# Designing an antibody Fv against a Bacillota metallopeptidase family protein

Target, a metallopeptidase family protein from Bacillota: MMLSIERVNQLLDEAVEDYPPQLLRQLTGGIVLLEDTVPDPDAGAEVYVLGEYCWDGLGRYIRLYYGSFAAVLSQEPEEVWAEELRRTLRHELTHHVEGLAGERSLERRDARQLEAFRSAGAYPPGGAGEEA

Starting Fv, with heavy and light chains each numbered sequentially: VH: DVQLQESGPSLVKPSQTLSLTCSVTGDSDDGDVWSWIRKFPGNRLEYMGYVDDLGFTFYNPSLKSRISITRDTSKNQYYLDLNSVTTEDTATYYCANIPRGYWGQGTLVTVSA VL: DIVLTQSPATLSVTPGNSVSLSCRASQSVRSDLHWYQQKSHESPRLLIKYASRRLSGIPSRFRGRGRGTRFRLSINSVETEDFGMYFCQQTNYSDVTFGGGTKLEIK

The predicted pose of the binder on its target:
Amino acid sequence: MMLSIERVNQLLDEAVEDYPPQLLRQLTGGIVLLEDTVPDPDAGAEVYVLGEYCWDGLGRYIRLYYGSFAAVLSQEPEEVWAEELRRTLRHELTHHVEGLAGERSLERRDARQLEAFRSAGAYPPGGAGEEA
Amino acid sequence: DVQLQESGPSLVKPSQTLSLTCSVTGDSDDGDVWSWIRKFPGNRLEYMGYVDDLGFTFYNPSLKSRISITRDTSKNQYYLDLNSVTTEDTATYYCANIPRGYWGQGTLVTVSA
Amino acid sequence: DIVLTQSPATLSVTPGNSVSLSCRASQSVRSDLHWYQQKSHESPRLLIKYASRRLSGIPSRFRGRGRGTRFRLSINSVETEDFGMYFCQQTNYSDVTFGGGTKLEIK
């Protein structure tokens, strides 16, 4: 069953209610549900990135990719969509907690490094990636 | 309630270093990020870079050889240094916490001989 | 470099009417396109992030849409406080860039 992005947003709002407000207050950029479908750059075909923890000039935030959820879950009942959203959100919130403690996940570093490489043609010298 | 204020010289000579301070008053939280943005004559904006709550920085590649953004958390102050300025660096400079919507009023810096 | 082209450069409107501002990217920026407002004698502020997400406190008359290379900012029933400059910004690439801006002015 294909859920609309509006319905997925509603399920996401419900999932967020499971968390104490103090955990979320430091997620300054919030949680955004984007229409994009994001293939995993390091995996074979039809492997998709469902979510990503980021920190940059827009703060600390979680990106969730509706197109990726749709690509993976289009044949699943709504309760499976809700379950996967909760699982994905929990995974990214774990990165948020680690990030607040000064730790960095390998997945976030890899995404940022790939983005910098793609934009610049090479990884920028000095202060790039984890330190930037 | 958080307030930001830019301070520093309004006139800098070419080849010198432009140094600005962003002073932050009020309560801030972990997870904050502090950006510098400038607006050129003719209404063109440029994102310069940021420093976050753990001291990590990002510099726009167009500026990275000339720019430094640093902080003193004991004073709640954030600093912009831009080396080797030219008249093309004449702009209004802003510090901001963009995701929370906090901006300084901006300070005009003119680079002139 | 990723060039963002905003059109029109100036848009004159009578308050109460609706407008739409365009931002076109020289290559795909996915959904990583944001809209800023700067009124006369004020600092810029972020209105909309990731093409369509309004920040807290931004009136619902502001709506963003788009993906890839073509983006629009709509203002339904323009109010007098809406006049000023509007800029798009992309953050998909490390060379973060702004568009040249659209001036929204009273007709």

All structures and binding outcomes here are computed predictions, not measurements.

## Round 1: heavy valine 33 to asparagine, serine 35 to leucine, threonine 57 to tyrosine

Problem: How is binding expected to change relative to the starting design?

Solution: It is likely much impaired. Heavy Asn33 still lies against target Gly57 and adds a hydrogen bond to the Asp56 backbone. Heavy Tyr57 reaches target Glu130, while heavy Leu35 only grazes the target, as serine did. However, the binder shifts, separating heavy Phe56 from target Arg104 and light Tyr50 from target Leu58. The starting design stays.

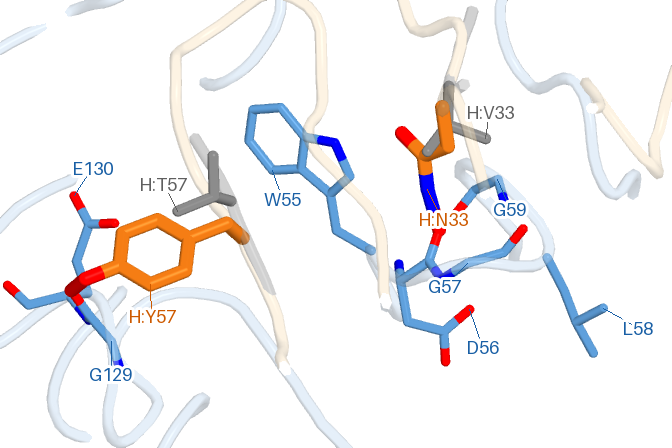
Heavy valine 33 to asparagine and threonine 57 to tyrosine, with old side chains gray, new ones orange, and target residues including Asp56, Gly57 and Glu130 blue. Here and below, any dashes link polar atoms that lie close in one sampled model; the discussion ignores those that don't recur across predictions.

## Round 2: light serine 31 to alanine

Problem: Would this mutation make the binder hold the target more firmly?

Solution: No, less firmly in the prediction, so serine stays. Alanine lacks the hydroxyl that hydrogen-bonds to target Asp36 and only brushes target Leu34, and the binder moves. This suggests that the small polar contact helps position the first light-chain loop.

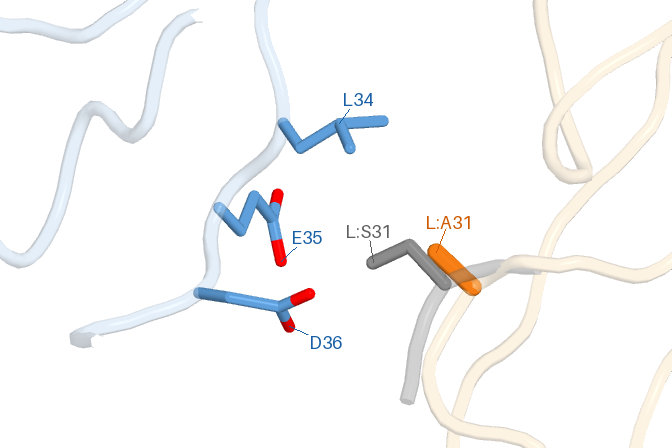
Light serine 31 to alanine, beside target Leu34, Glu35 and Asp36.

## Round 3: heavy aspartate 30 to asparagine, aspartate 53 to phenylalanine, proline 99 to glycine

Problem: Are these mutations a help, a hindrance or neither?

Solution: A large predicted hindrance, and none is kept. Heavy Phe53 rests against target Arg60 and Leu100 but cannot replace aspartate's salt bridge to that arginine. Heavy Asn30 loosens contact with target Gln26, and heavy Gly99 lacks the ring that met target Leu58. Heavy Arg100 also loses its hydrogen bond to the target Arg25 backbone. Any of these losses could contribute.

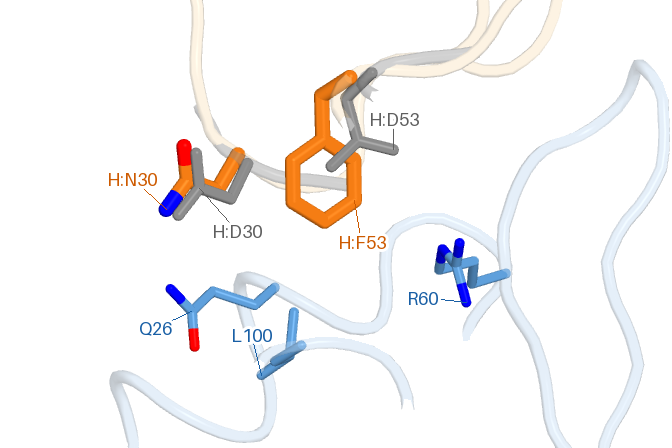
Heavy aspartate 53 to phenylalanine and aspartate 30 to asparagine, with target Gln26, Arg60 and Leu100.

## Round 4: heavy valine 33 to isoleucine, threonine 57 to serine, phenylalanine 58 to leucine

Problem: Does this version bind better than the best design so far?

Solution: No, predicted binding declines. The larger heavy Ile33 extends its contact from target Gly57 to Trp55, Asp56 and Gly59. Heavy Leu58 meets target Arg112, which heavy Ser57 grazes. But the binder shifts and loses other contacts, including the light Ser31 bond to target Asp36, which may outweigh the added packing. The set is dropped.

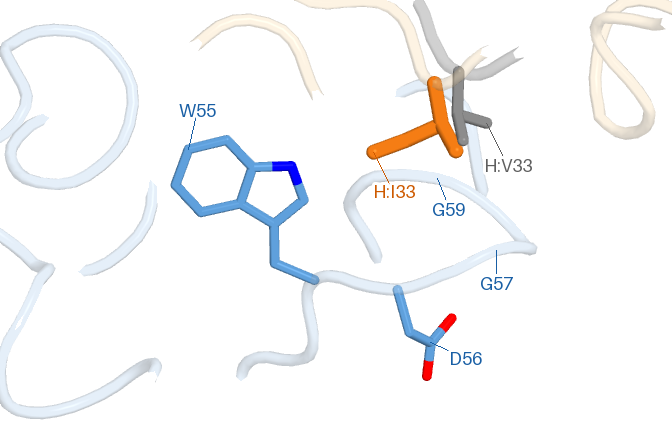
Heavy valine 33 to isoleucine, with target Trp55, Asp56, Gly57 and Gly59.

## Round 5: heavy glycine 31 to proline, phenylalanine 56 to glycine, isoleucine 98 to leucine

Problem: What binding outcome should we expect from these mutations?

Solution: Binding is likely improved, and all three carry forward. Heavy Pro31 trades a backbone hydrogen bond to target Thr28 for packing against Gln26 and Leu100. Heavy Leu98 and light Thr91 settle against target Leu58 as light His34 leaves it, while heavy Gly56 gives up packing on target Trp55 and Arg104. A better nonpolar fit may explain the gain, but no single mutation can take the credit.

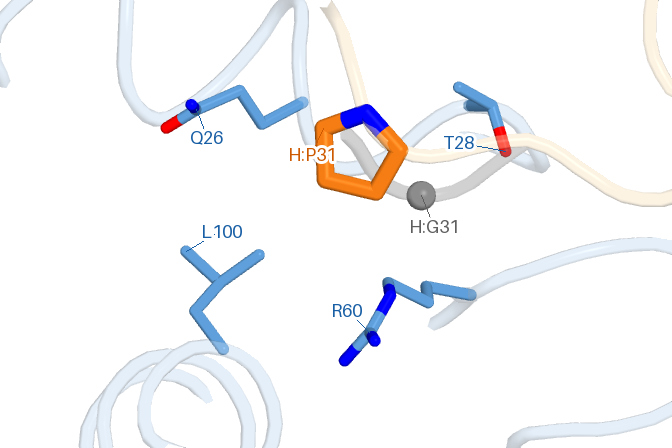
Heavy glycine 31 to proline, with target Gln26, Thr28, Arg60 and Leu100.

## Round 6: heavy leucine 54 to valine, proline 99 to isoleucine; light arginine 30 to glutamate

Problem: Would these mutations tighten the binder's hold?

Solution: No, the predicted hold is far weaker, and they are discarded. Beforehand, heavy Leu54 touches target Trp55, heavy Pro99 meets target Thr28 and Leu58, and light Arg30 sits near the like-charged target Arg63. Glutamate might seem a good partner for that arginine, but the variant cannot be placed reliably, so its contacts offer no explanation.

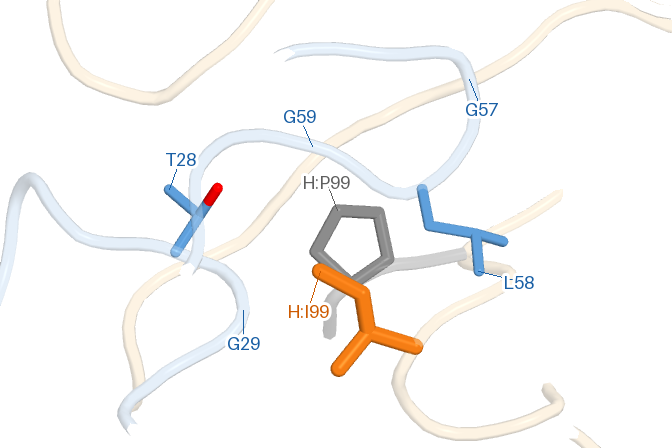
Heavy proline 99 to isoleucine, with target Thr28, Gly57 and Leu58.

## Round 7: heavy proline 31 to serine, tyrosine 50 to threonine, aspartate 53 to glutamate

Problem: Does this set help binding, hinder it or do neither?

Solution: It hinders modelled binding and is not kept. Heavy Glu53 preserves the salt bridge to target Arg60. However, heavy Ser31 loses proline's packing, and the smaller heavy Thr50 reaches target Gly57 but no longer Asp56. The binder shifts, and keeping the charge pair is apparently not enough.

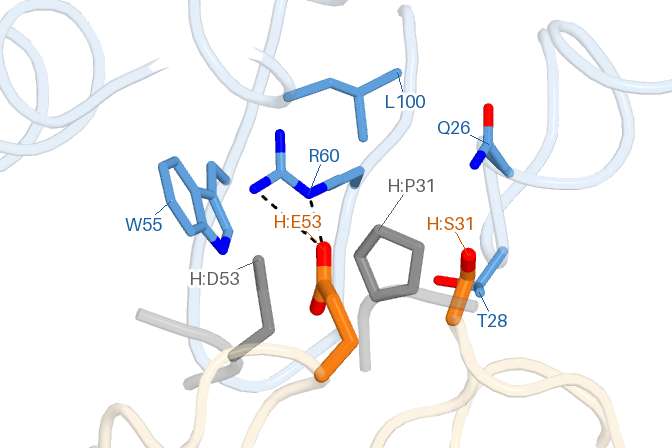
Heavy proline 31 to serine and aspartate 53 to glutamate, with target Gln26, Thr28 and Arg60.

## Round 8: heavy proline 31 to phenylalanine; light tyrosine 93 to serine, serine 94 to threonine

Problem: Is binding improved over the best design so far?

Solution: No, predicted binding is on a par, so nothing carries forward. Neither light position makes steady contact before or after. Heavy Phe31 loses proline's contacts, and heavy Asp52 loses a salt bridge to target Arg104. Heavy Asp32 may compensate by hydrogen-bonding to target Thr28 and pairing with Arg60.

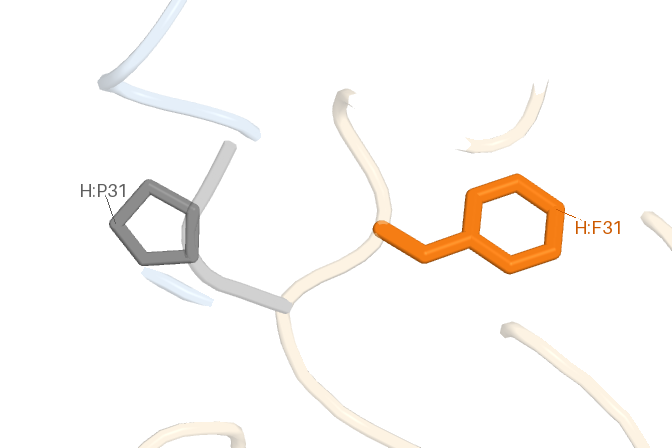
Heavy proline 31 to phenylalanine, with the old binder overlaid on the new pose and no target residue near enough to draw.

## Round 9: heavy aspartate 53 to glycine; light aspartate 32 to glycine, arginine 53 to histidine

Problem: How is this variant expected to compare with the best design so far?

Solution: Binding is likely much impaired, and the variant is dropped. The glycines remove two salt bridges, from heavy Asp53 to target Arg60 and from light Asp32 to target Arg63. Light His53 loses arginine's hydrogen bond to the target Leu33 backbone, and the binder moves. Stripping acidic partners from the target's arginines is a plausible cause.

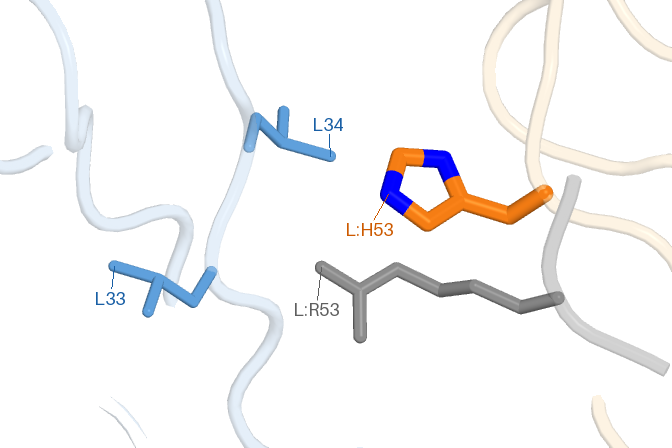
Light arginine 53 to histidine, beside target Leu33 and Leu34.

## Round 10: heavy aspartate 30 to glycine, aspartate 32 to phenylalanine; light arginine 30 to lysine

Problem: Would the binder grip more firmly with these mutations?

Solution: No, far less firmly by prediction, and none is kept. Both heavy aspartates only skim the target beforehand, around its Arg25, Gln26 and Thr28, and lysine preserves the charge at light position 30. No dependable arrangement emerges for the new complex, leaving the cause unclear.

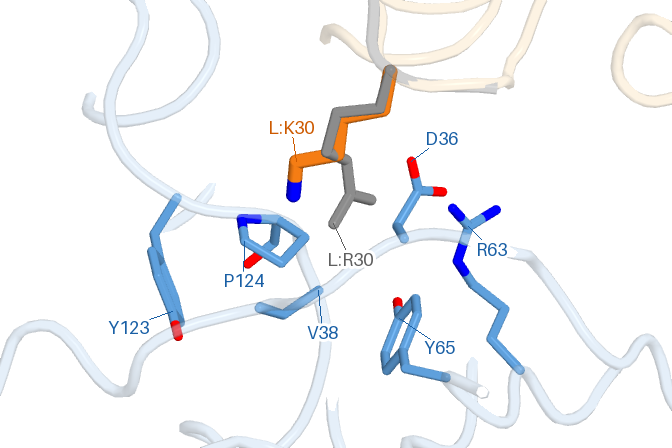
Light arginine 30 to lysine, overlaid on the earlier design's pose, with target Asp36, Val38 and Arg63.

## Round 11: heavy proline 31 to histidine

Problem: What is the verdict on this mutation: help, hindrance or neither?

Solution: Neither, really, as predicted binding is about the same. Heavy His31 keeps the packing against target Gln26 and Leu100 and adds a hydrogen bond to that glutamine, while heavy Pro99 loses contact with target Thr28. Either ring seems acceptable here, and proline stays.

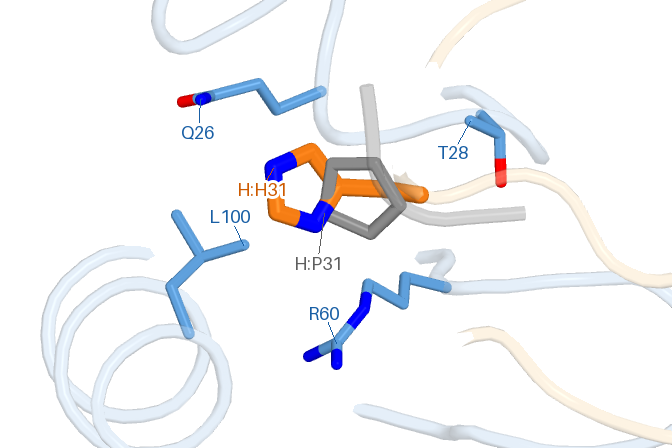
Heavy proline 31 to histidine, with target Gln26, Thr28, Arg60 and Leu100.

## Round 12: light valine 96 to phenylalanine

Problem: Does this mutation improve on the best design so far?

Solution: Yes, predicted binding improves, and it carries forward. Valine in this third light-chain loop makes no steady contact, whereas phenylalanine reaches target Gly57 and Leu58. A broad nonpolar ring probably suits the exposed glycine backbone and neighbouring leucine. The gain comes even though heavy Leu98 leaves target Leu58 and heavy Pro99 leaves target Thr28.

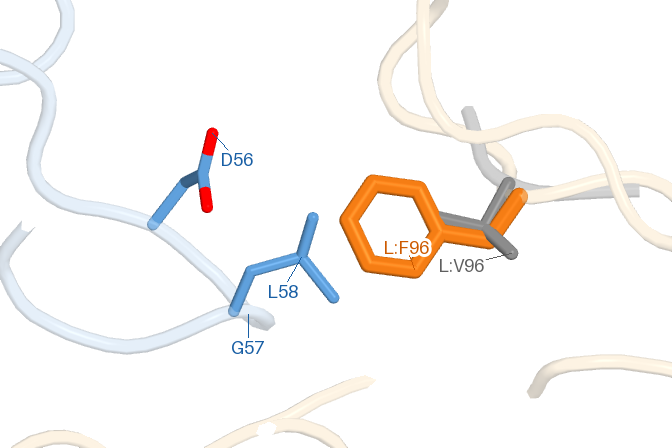
Light valine 96 to phenylalanine near target Asp56, Gly57 and Leu58, with the old binder overlaid on the new pose.

## Round 13: heavy leucine 54 to phenylalanine; light serine 31 to methionine, tyrosine 50 to arginine

Problem: What is the expected effect on binding?

Solution: It is likely impaired, and the set is dropped. Heavy Phe54 contacts target Gln26, Arg60 and Leu100 instead of Trp55. Light Met31 loses the hydrogen bond to target Asp36. Light Arg50 pairs with that aspartate, but gives up target Val32 and brings positive charge near target Arg63. As the binder shifts, heavy Asp52 replaces heavy Asp53 as the partner of target Arg60. The new pairings apparently fail to offset the disruption.

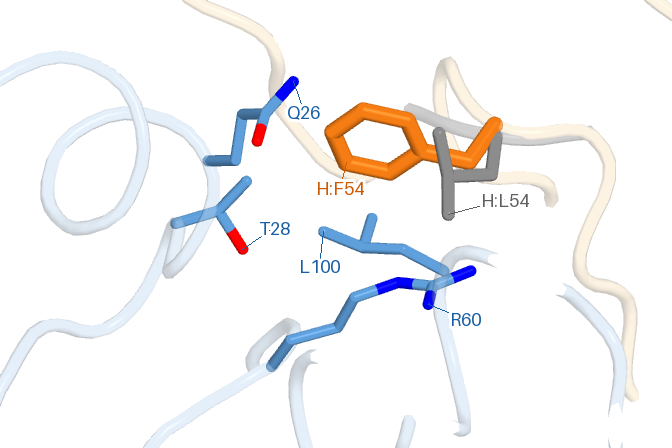
Heavy leucine 54 to phenylalanine near target Gln26, Arg60 and Leu100, with the old binder overlaid on the new pose.

## Round 14: heavy aspartate 30 to tyrosine, tyrosine 50 to phenylalanine, aspartate 52 to valine

Problem: Would this version hold the target more firmly?

Solution: No, less firmly in the model, so it is set aside. Heavy Phe50 and Val52 retain the packing along target Trp55 to Gly57, and heavy Tyr30 meets target Gln26 as heavy Pro31 leaves it. The binder moves and the heavy Asp53 bridge to target Arg60 breaks, which may account for the decline.

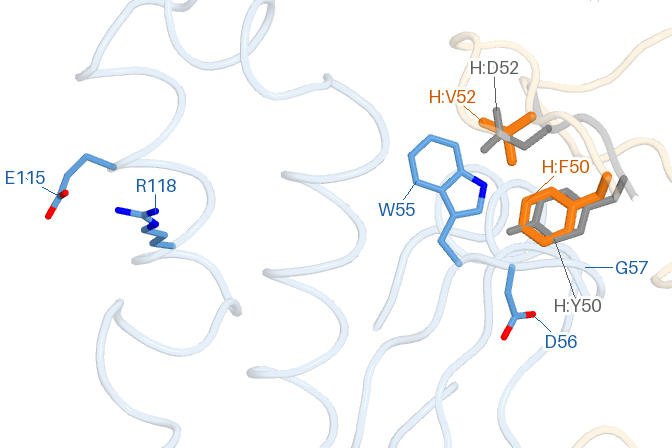
Heavy tyrosine 50 to phenylalanine and aspartate 52 to valine, with target Trp55, Asp56 and Gly57.

## Round 15: heavy glycine 56 to phenylalanine; light aspartate 32 to phenylalanine, arginine 53 to glutamine

Problem: Is this combination a help, a hindrance or neither?

Solution: A large hindrance to predicted binding, and it is rejected. Light Phe32 lies against target Leu34 and Arg63 but cannot form aspartate's salt bridge, and the heavy Asp53 bridge to target Arg60 also disappears. Heavy Phe56 finds no steady contact. Light Gln53 hydrogen-bonds to the target Leu33 backbone, seemingly too little to repay two lost charge pairs.

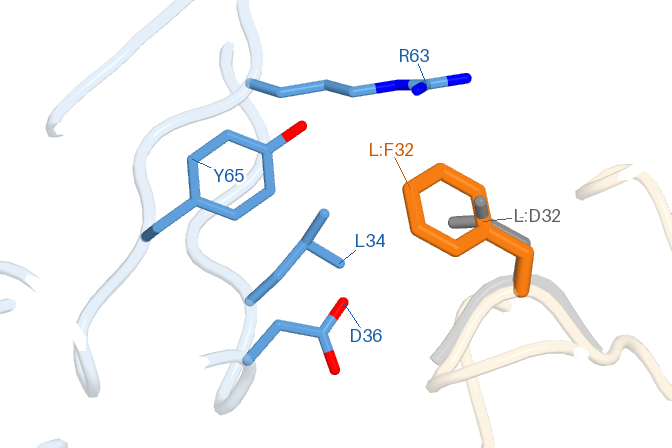
Light aspartate 32 to phenylalanine, with target Leu34, Asp36, Arg63 and Tyr65.

## Round 16: heavy glycine 101 to glutamine; light arginine 30 to glutamine, arginine 53 to glutamine

Problem: Does this version bind better than the best design so far?

Solution: Yes, predicted binding improves, and all three are kept. Light Gln30 loosens contact with target Asp36 but removes a positive charge beside target Arg63. Light Gln53 only brushes the target, like the arginine it replaces, and heavy position 101 still makes no steady contact. Heavy Pro99 regains target Thr28. Reduced repulsion may contribute, but it is not tested alone, and glutamate at light position 30 fares poorly with different companions in round 6.

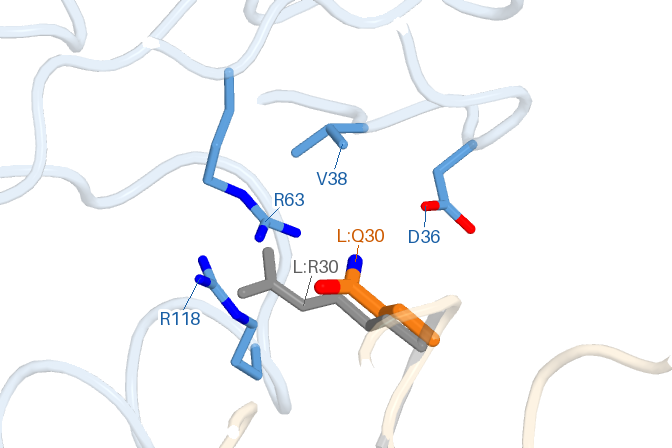
Light arginine 30 to glutamine near target Asp36, Val38 and Arg63, with the old binder overlaid on the new pose.

## What this target wants from a binder

The best design combines the mutations of rounds 5, 12 and 16. It is predicted to bind far better than the start, with a confidently modelled interface.

Final Fv: VH: DVQLQESGPSLVKPSQTLSLTCSVTGDSDDPDVWSWIRKFPGNRLEYMGYVDDLGGTFYNPSLKSRISITRDTSKNQYYLDLNSVTTEDTATYYCANLPRQYWGQGTLVTVSA VL: DIVLTQSPATLSVTPGNSVSLSCRASQSVQSDLHWYQQKSHESPRLLIKYASQRLSGIPSRFRGRGRGTRFRLSINSVETEDFGMYFCQQTNYSDFTFGGGTKLEIK

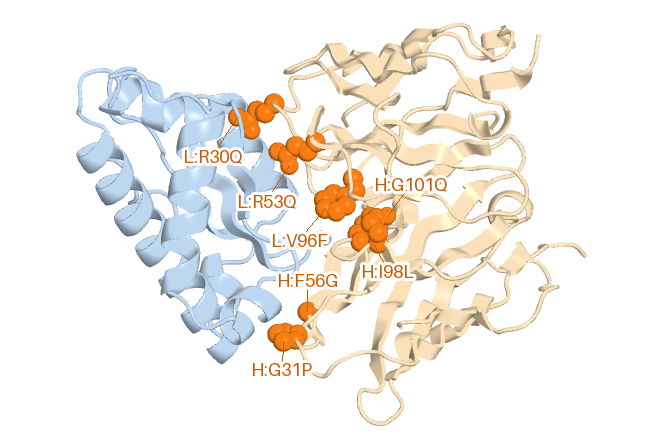
The whole final complex, with the target pale blue, the binder pale orange, and side chains that differ from the start as orange spheres.

The predictions favor nonpolar and aromatic packing around target Trp55 to Leu58. Light Phe96 is the only gain shown by a lone mutation, and it shares this surface with light Thr91 and heavy Val33, Tyr50, Leu54, Leu98 and Pro99. Light Tyr50 covers target Val32 and Leu34.

They also favor specific polar partners: heavy Asp53 for target Arg60, light Asp32 for target Arg63, and the light Ser31 hydroxyl for target Asp36. Light Arg67 pairs with target Glu35, though no round tests it. Neutral glutamine appears acceptable at light positions 30 and 53, and heavy position 31 accepts proline or histidine.

The predictions argue against removing that serine hydroxyl or trading either aspartate for glycine or an aromatic ring, although the aspartate evidence comes from combined mutations. Added contacts are not favored when they come at the cost of these polar pairings.